The site on this HPt domain-containing protein poses a mixed chemical problem: on one largely helical surface, leucines, methionines and phenylalanines lie near polar amides and side chains of both charges. A binder has to cover the nonpolar parts without leaving buried polar groups unpaired. Every structure and every statement about binding here comes from computation, not measurement.

Target sequence: MSTIIDETCLENMQSLLGDQFSDTLEFCLTEFERLENEVKMTINSDLEAATRNAHSLKSNAAQFGAMSLSDVAREIEMALLANEVEKAKAEIDNLSEQVVASKSKLQHWITSSV

Starting binder, a nanobody: EVQLVESGGGLVQPGGSLRLSCAASGRSEDYLFLGWYRQAPGKGRELVAGIIEAFRKTGYADSVKGRFTISRDNAKNTLYLQMNSLRPEDTAVYYCAFQALDDGGDTTELYDYWGQGTLVTVSS

In silico complex, binder last:
Amino acid sequence: MSTIIDETCLENMQSLLGDQFSDTLEFCLTEFERLENEVKMTINSDLEAATRNAHSLKSNAAQFGAMSLSDVAREIEMALLANEVEKAKAEIDNLSEQVVASKSKLQHWITSSV
Amino acid sequence: EVQLVESGGGLVQPGGSLRLSCAASGRSEDYLFLGWYRQAPGKGRELVAGIIEAFRKTGYADSVKGRFTISRDNAKNTLYLQMNSLRPEDTAVYYCAFQALDDGGDTTELYDYWGQGTLVTVSS
């Protein structure tokens, strides 16, 4: 499973946000973890919430170019919308791996692009 | 498909103001980024101002900070750029661009819609 970061997206965000870029990206990385945990916490008991959390993770990840993480979140969202809960649950390990790997690459990008 | 149409460009004297509009029509999309770009003669296209949807933030290039204001009207699907204290170096073709998340295919992809541009000329 590869980890894909769209660096053009990151460059655009850095240009717009200037001094606020690092803080905004760090908040985004915190949101990755929070939303991942919310998907896990709700997927067995509140499918509507799990679907909303997967949707939010898909969008937040794409905002900063974490496209492989966004895609796994999308697969979970689509499975939940189709009422295919076991299919969605089968993707949870991939989601966790993508959160860890995508955070690592984005954090490295911050320290390398100064 | 989404179509973007810019308007509000024209000839203005230094120190003047213009308001650009970008009207979006067609299918409704979930946008991640709404932005204004400009391209001066002989130069590359540069990002001027943008709205970052997921975090409800706006941002500006240093060259326009304090003079330009981006805003939107969601009910009308319209993006605005208020340009004040215009300078000759602001002369350019201005483009709006909306970036959508395309999640209908095999993978999640970013897709850009562009307008045709509106010319702003700042000259005495």

Numbering runs sequentially along each chain, with no antibody scheme. All swaps are in the binder, and each trial is built on and compared with the running best, initially the starting design. In that design, CDR2 covers the target's nonpolar patch around Leu17 and Phe27, CDR1 and CDR2 meet at the target's Gln63, and CDR3 reaches its charged Lys58, Asp71 and Arg74.

Trial 1 combines K57S, G105W and T107R. Lys57 rests against the target's Leu17 and Thr24, the Gly105 backbone hydrogen-bonds to its Arg74, and Thr107 grazes its Asp71 and Arg74. Predicted affinity decreases sharply. The variant cannot be placed reliably, so the cause is uncertain, though a bulky ring and a new positive charge may both sit poorly beside the target's Arg74.

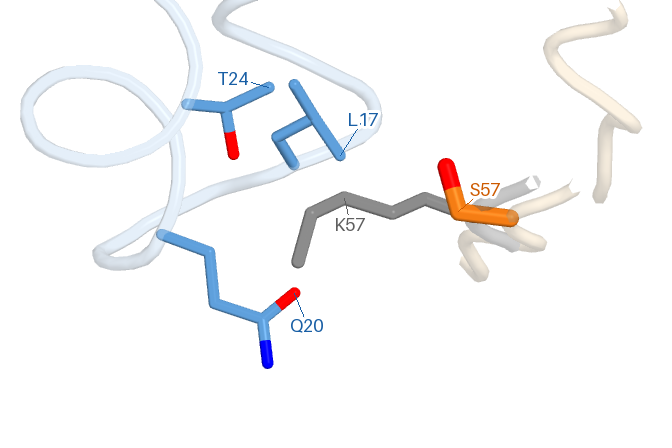
K57S near target Leu17, Gln20 and Thr24, with the old side chain in gray, the new one in orange and target residues in blue. In every panel, a dashed line is a polar contact in that particular model; a bond that most other predictions lack is treated as absent in the text.

Trial 2 makes G50S, I52G, K57L and L101N. Gly50 skims the target's Leu16, Ile52 nestles among its Met13, Leu16, Leu17 and Gln63, Lys57 meets its Leu17 and Thr24, and Leu101 lies on its Lys58 and Ala62. The result is a large decrease in predicted affinity, with no dependable binding mode. Losing nonpolar side chains at binder positions 52 and 101 is a plausible cause, but neither is tested alone.

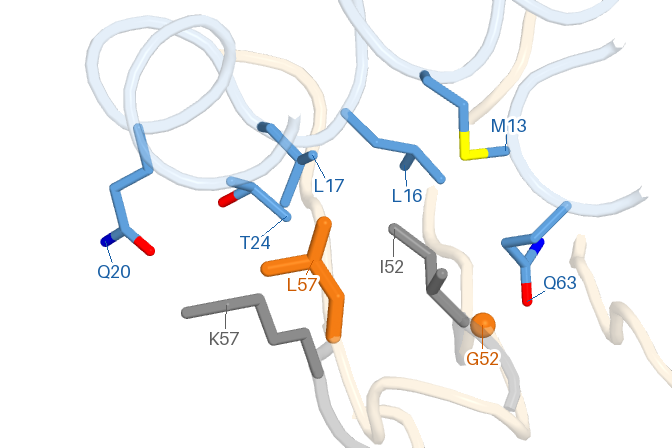
I52G and K57L, with the variant laid onto the earlier design's pose, near target Met13, Leu16, Leu17 and Gln63.

In trial 3 the swaps are L32G, G104S and T108G. Leu32 covers the target's Ser59, Ala62 and Gln63, with a backbone hydrogen bond to the last. Gly104 has no stable partner, and Thr108 bonds to the target's Asp71 through backbone and side chain. Predicted affinity decreases steeply, and the model finds no convincing complex. The new glycines probably remove packing and loosen their loops.

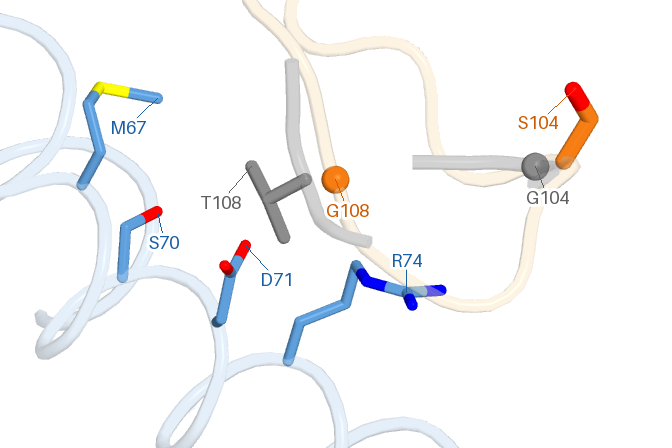
T108G and G104S beside target Met67, Ser70, Asp71 and Arg74.

Trial 4 introduces F33K, G59L and L110G. Phe33 lies against the target's Met13 and Leu16, Gly59 just reaches its Leu16, and Leu110 leans on its Met67. Predicted affinity stays about level. In a shifted pose, Lys33 still contacts the target's Leu16, Leu59 covers its Leu16 and Leu17, and Gly110 only brushes its Asn12. New packing may offset what is lost, and the starting design remains the running best.

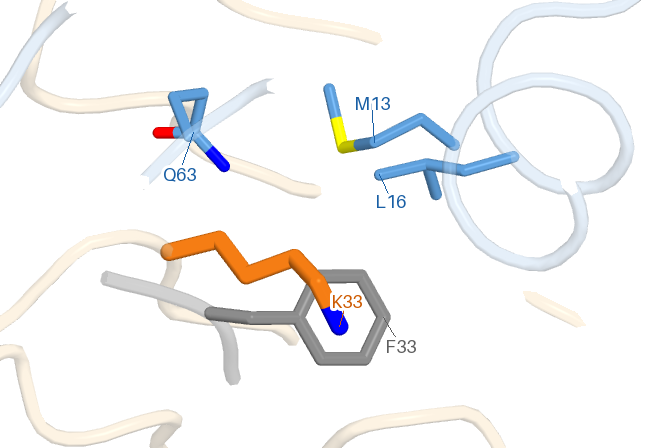
F33K beside target Met13, Leu16 and Gln63.

Trial 5 brings together L32M, G50M, E53L and T107I. Leu32 and the Glu53 backbone both engage the target's Gln63, while Gly50 and Thr107 lightly touch its Leu16 and its Asp71 and Arg74, respectively. There is little change in predicted affinity. The binder shifts, leaving Met32 on the target's Ser59 and Gln63, Met50 on its Leu17 and Gln20, and Leu53 and Ile107 without steady partners. The swaps seem to trade one set of contacts for another and are not kept.

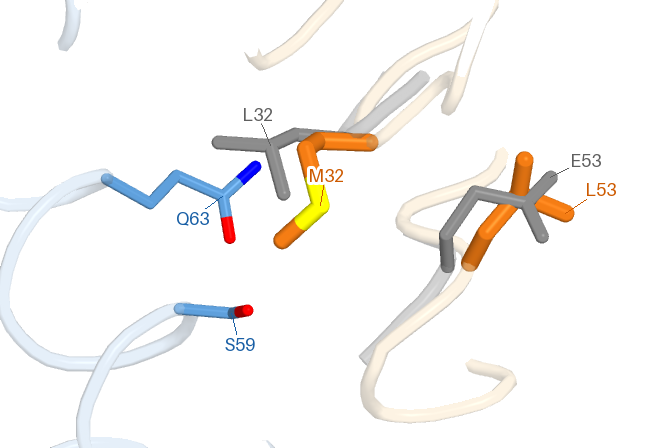
L32M and E53L near target Ser59 and Gln63, with the old binder laid onto the new pose.

Trial 6 tests L32S, D106Y, T108H and L110F. Leu32 sits by the target's Ala62 and Gln63, the Asp106 backbone bonds to its Arg74, Thr108 bonds to its Asp71, and Leu110 contacts its Met67. A large decrease in predicted affinity follows, and the binder's placement becomes uncertain. Three new rings could crowd CDR3, while serine offers little of the packing that leucine supplied.

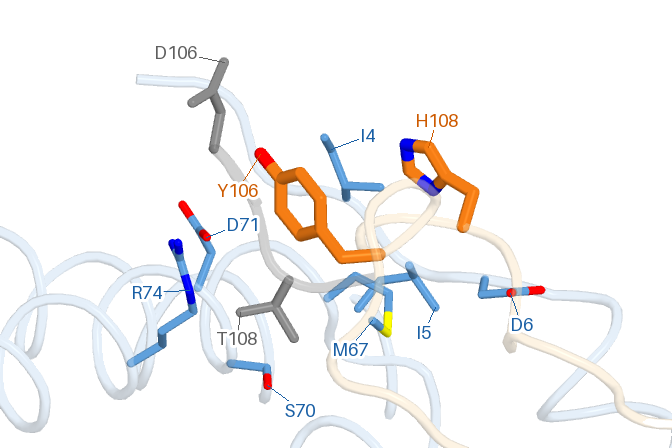
T108H and D106Y, with the variant laid onto the earlier design's pose, near target Met67, Ser70, Asp71 and Arg74.

Trial 7 combines I52V, K57V, T107P and T108V. Ile52 and Lys57 share the target's Leu17 and its surroundings, Thr107 skirts its Asp71 and Arg74, and Thr108 hydrogen-bonds to that Asp71. Predicted affinity increases, and all four swaps enter the running best. Val52 still meets the target's Met13, Leu17 and Gln63, and Val57 its Leu17. Val108 keeps the backbone bond to the target's Asp71 while also fitting against Ser70 and Arg74. The binder's Asp106 gains a salt bridge to that arginine, and its Thr58 a backbone bond to the target's Gln20. Compact nonpolar side chains and a proline-stiffened loop may improve the fit, but the credit cannot be divided.

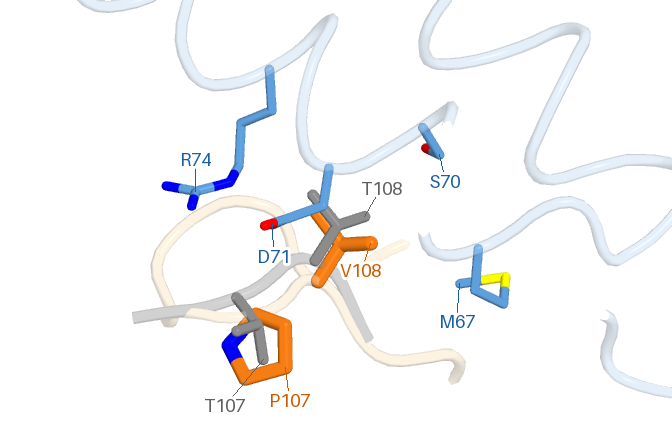
T108V and T107P beside target Met67, Ser70, Asp71 and Arg74.

Trial 8 makes L32M, E53H and L110V. Leu32 now contacts the target's Ala62 and Gln63 and bonds to the latter, Glu53 grazes that Gln63, and Leu110 rests on its Met67. Here predicted affinity decreases. Met32 keeps the packing but not the backbone bond, Val110 hardly reaches the target's Met67, and the binder's Ala54 loses its hold on the target's Gln63. These losses may add up, although related swaps were tolerated in the shifted poses of trials 4 and 5.

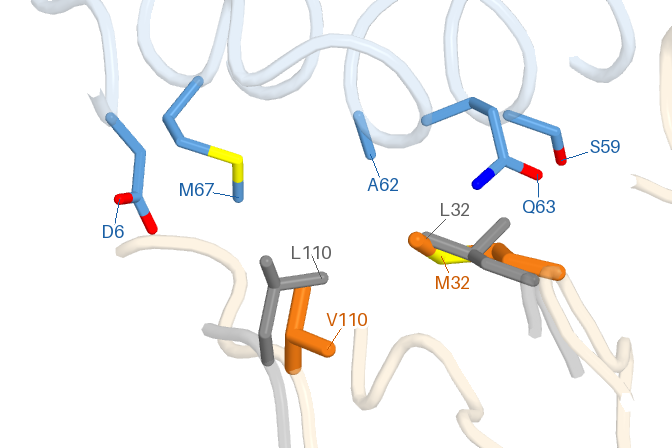
L32M and L110V near target Ala62, Gln63 and Met67.

The swaps in trial 9 are A54L, V57I and P107T. Ala54 touches and backbone-bonds to the target's Gln63, Val57 contacts its Leu17, and Pro107 brushes its Asp71. Predicted affinity is essentially unchanged, so none is retained. Leu54 reaches the target's Asn60 as the binder's Phe55 loses that contact, which suggests an even exchange. Ile57 has the same partner as the valine, and Thr107 settles against the target's Asp71.

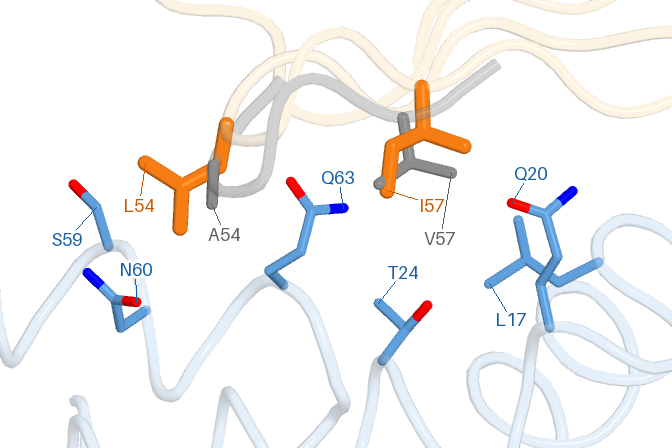
A54L and V57I near target Leu17, Asn60 and Gln63.

Trial 10 is the single swap D103A. Asp103 forms a salt bridge with the target's Lys58 and contacts its Arg74, but also lies near its like-charged Glu77. Predicted affinity holds roughly steady, and the aspartate stays. Ala103 still touches both basic residues and gains a backbone bond to the arginine, while the binder's Asp30 takes over the salt bridge. That replacement, with relief of the repulsion, probably makes up for the missing charge.

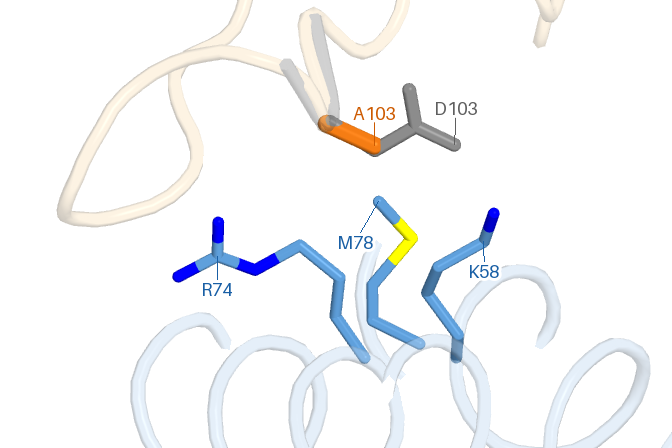
D103A beside target Lys58, Arg74 and Met78.

Trial 11 introduces V52G, E53Y and G59Y. Val52 sits among the target's Met13, Leu17 and Gln63, while Glu53 and Gly59 lie at the edges of its Gln63 and Leu16. Predicted affinity decreases greatly, and no trustworthy pose emerges. As in trial 2, glycine at binder position 52 may leave a gap over the nonpolar patch, though the tyrosines could also clash.

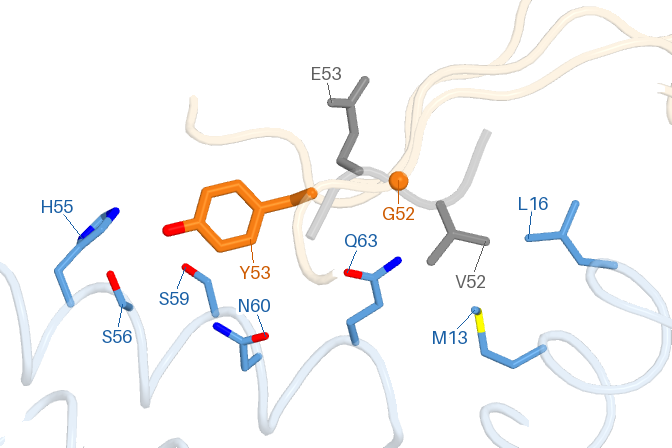
V52G and E53Y near target Met13, Leu16, Asn60 and Gln63.

Trial 12 tests L32N, E53R and F55L. Leu32 and Glu53 flank the target's Gln63, and Phe55 fills a hollow lined by its Thr24, Phe27, Cys28, Asn60, Gln63 and Phe64. The decrease in predicted affinity is large. With no reliable complex to inspect, one can only suspect that leucine fills the aromatic hollow poorly or that asparagine is too polar for binder position 32.

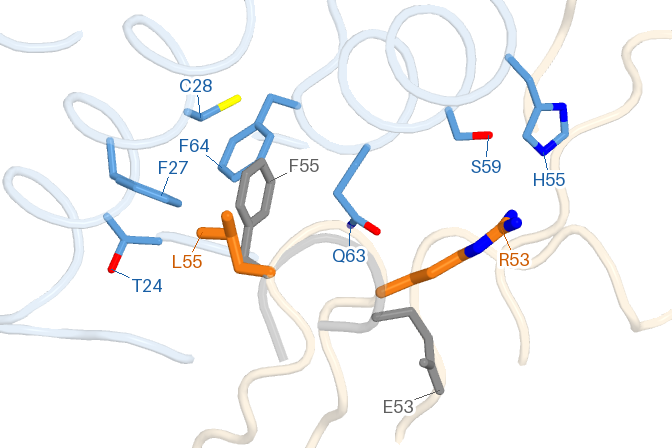
F55L and E53R near target Phe27, Cys28, Gln63 and Phe64.

Trial 13 makes only V108Q. Val108 fits against the target's Ser70, Asp71 and Arg74, with a backbone bond to the aspartate. Predicted affinity decreases. Gln108 hydrogen-bonds to the target's Ser70 and Asp71, but the backbone bond disappears, as do those from the binder's Leu32 and Ala54 to the target's Gln63. A longer side chain appears to unseat the binder, outweighing the new polar contacts.

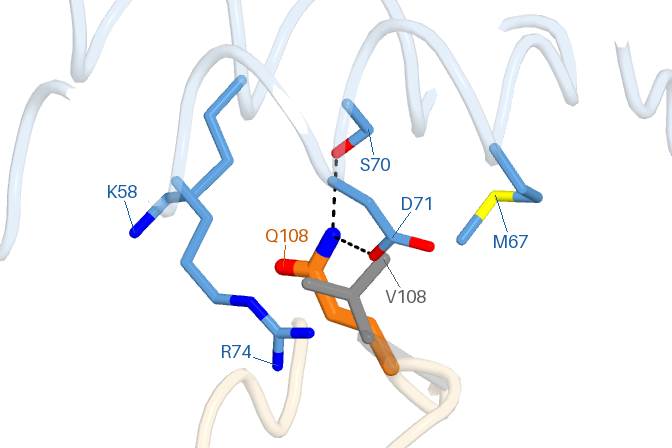
V108Q beside target Ser70, Asp71 and Arg74.

Trial 14 combines L32G, E53K and V108I. Leu32 contacts the target's Ala62 and Gln63, Glu53 skims that Gln63, and Val108 is backbone-bonded to its Asp71. This set decreases predicted affinity. Gly32 scarcely reaches the target, and Lys53 has no stable partner. Ile108 extends to the target's Lys58 but lacks the backbone bond, and the binder's Ala54 leaves the target's Gln63. Lost packing in CDR1 and extra bulk in CDR3 are both plausible causes.

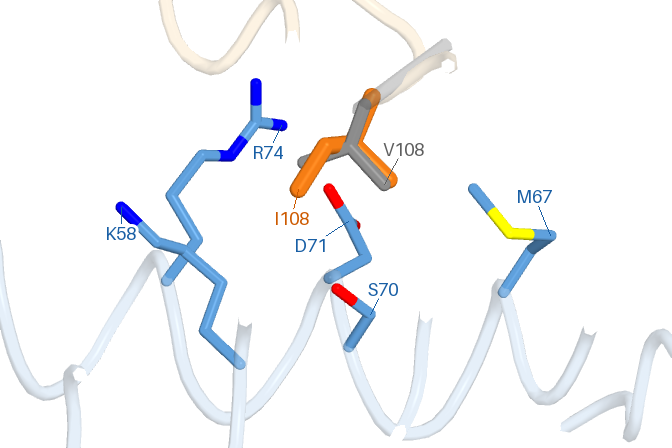
V108I beside target Lys58, Ser70, Asp71 and Arg74.

In trial 15 the only swap is F33V, at a residue lying against the target's Leu16. Predicted affinity increases, and Val33 joins the running best. The valine makes only light contact with the target's Met13, Leu16 and Gln63, while the binder's Leu110 gains contact with the target's Cys9. Removing the ring may let the surfaces settle together, since the valine's own contacts do not explain the gain.

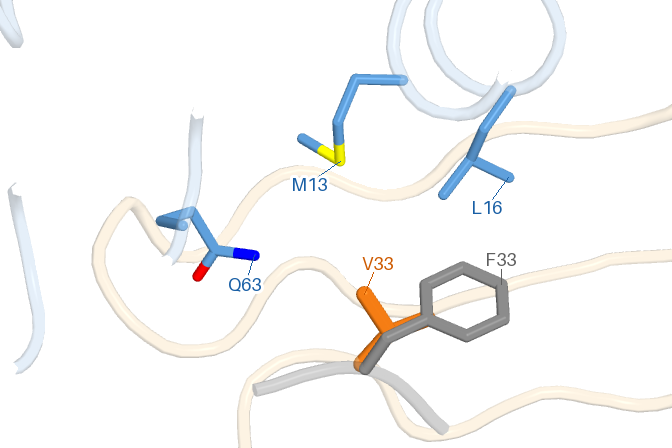
F33V beside target Met13, Leu16 and Gln63.

Trial 16 makes L101I, where the leucine lies on the target's Lys58 and Ala62. Predicted affinity barely moves, and the swap is set aside. Ile101 contacts the target's Ser59 and Ala62, and the binder's Leu32 also reaches that serine, but its Ala54 loses the target's Gln63. The two isomers seem to serve about equally well here.

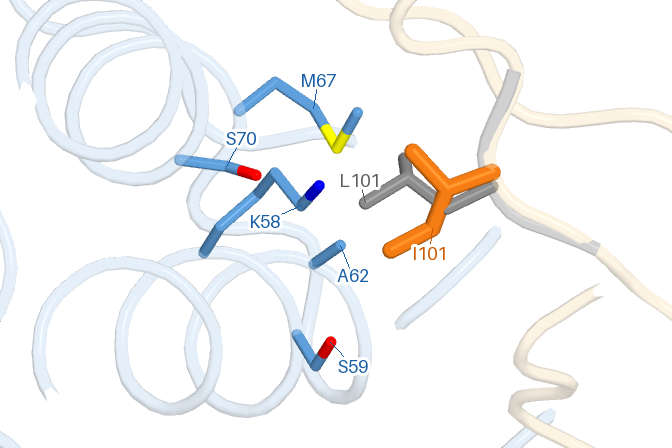
L101I beside target Lys58, Ser59 and Ala62.

Trial 17 tests L32K alone. Leu32 covers the target's Ala62 and Gln63 and bonds to the latter through its backbone. Predicted affinity decreases sharply, and the binder no longer has a credible placement. A charge is probably costly in this enclosed spot near the target's Lys58. That reading fits the other variants at this position, where only nonpolar methionine ever appears without a loss.

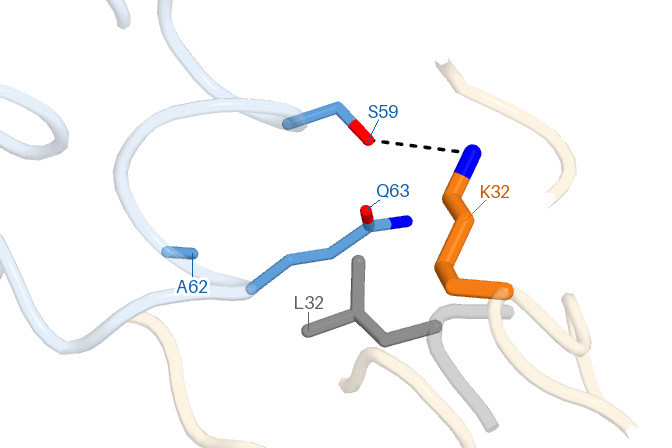
L32K beside target Ser59, Ala62 and Gln63.

Trial 18 combines A54L, R56G and G105T. Ala54 engages the target's Gln63, Arg56 has no steady partner, and the Gly105 backbone bonds to the target's Arg74. No appreciable change in predicted affinity results, and the running best stands. Leu54 again takes the target's Asn60 from the binder's Phe55, while Thr105 only grazes the arginine. The backbone bonds lost at both swapped sites appear either dispensable or compensated.

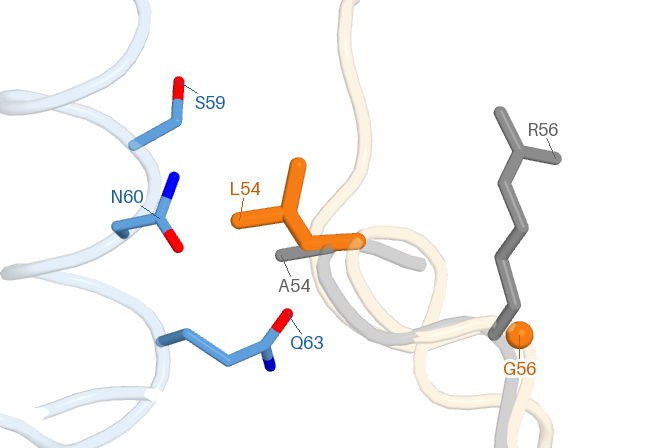
A54L and R56G near target Ser59, Asn60 and Gln63.

Trial 19 makes A54L, L101I and D112N. Ala54 contacts and bonds to the target's Gln63, Leu101 rests on its Lys58 and Ala62, and Asp112 has no stable contact. Predicted affinity increases, and all three are carried forward. Leu54 lies on the target's Asn60, Ile101 spans its Lys58, Ser59 and Ala62, and Asn112 remains clear of the interface. A54L and L101I each appeared earlier without a gain, so they may cooperate, or removing a negative charge may help against this acidic target. The contacts do not settle the question.

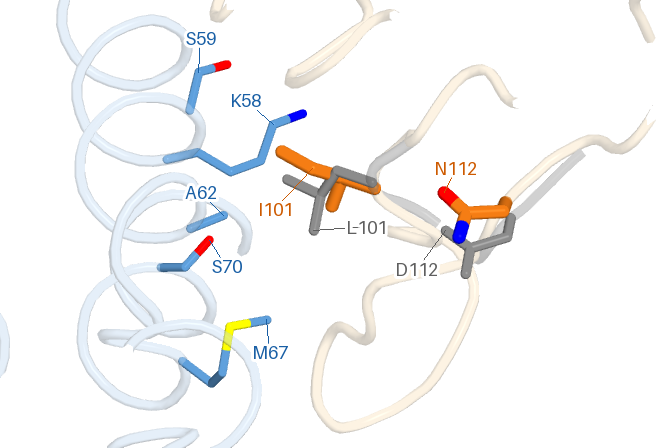
L101I and D112N, with target Lys58, Ser59 and Ala62 drawn.

The overall best is the design from trial 19, carrying F33V, I52V, A54L, K57V, L101I, T107P, T108V and D112N. Its predicted affinity is far higher than that of the start, and its interface is modelled with confidence.

Final sequence: EVQLVESGGGLVQPGGSLRLSCAASGRSEDYLVLGWYRQAPGKGRELVAGIVELFRVTGYADSVKGRFTISRDNAKNTLYLQMNSLRPEDTAVYYCAFQAIDDGGDPVELYNYWGQGTLVTVSS

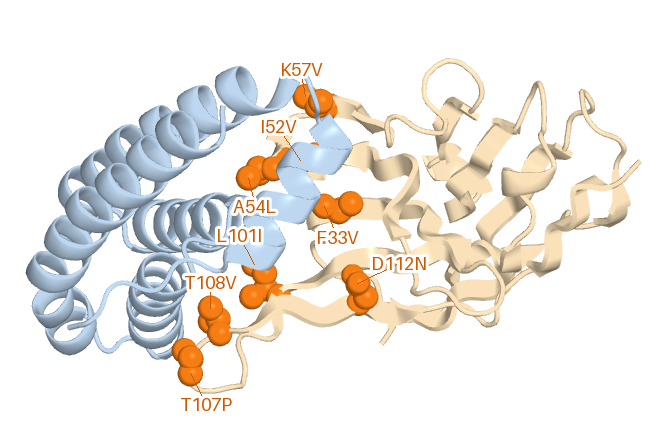
The whole final complex, with the target in pale blue, the binder in pale orange and side chains that differ from the start as orange spheres.

Against this target, the predictions favor closely fitting nonpolar side chains, even on polar stretches. Leucine at binder position 32 and leucine or isoleucine at 101 cover the surface around the target's Ala62. Valine at binder position 52 meets the target's Met13 and Gln63, and valine is preferred to phenylalanine at 33. The binder's Phe55 fills the hollow by the target's Phe27 and Phe64, though its importance is never tested alone. In CDR3, compact Val108 fits against the target's Ser70, Asp71 and Arg74 while keeping a backbone bond, and Leu110 reaches its Cys9 and Met67. Acidic binder residues pair with the target's Lys58 and Arg74, although Asp103 is replaceable. The clearest things to avoid are lysine at binder position 32 and glutamine at 108. Evidence from combined swaps also argues against glycine or small polar residues at 32, glycine at 52, and new aromatic rings along CDR3.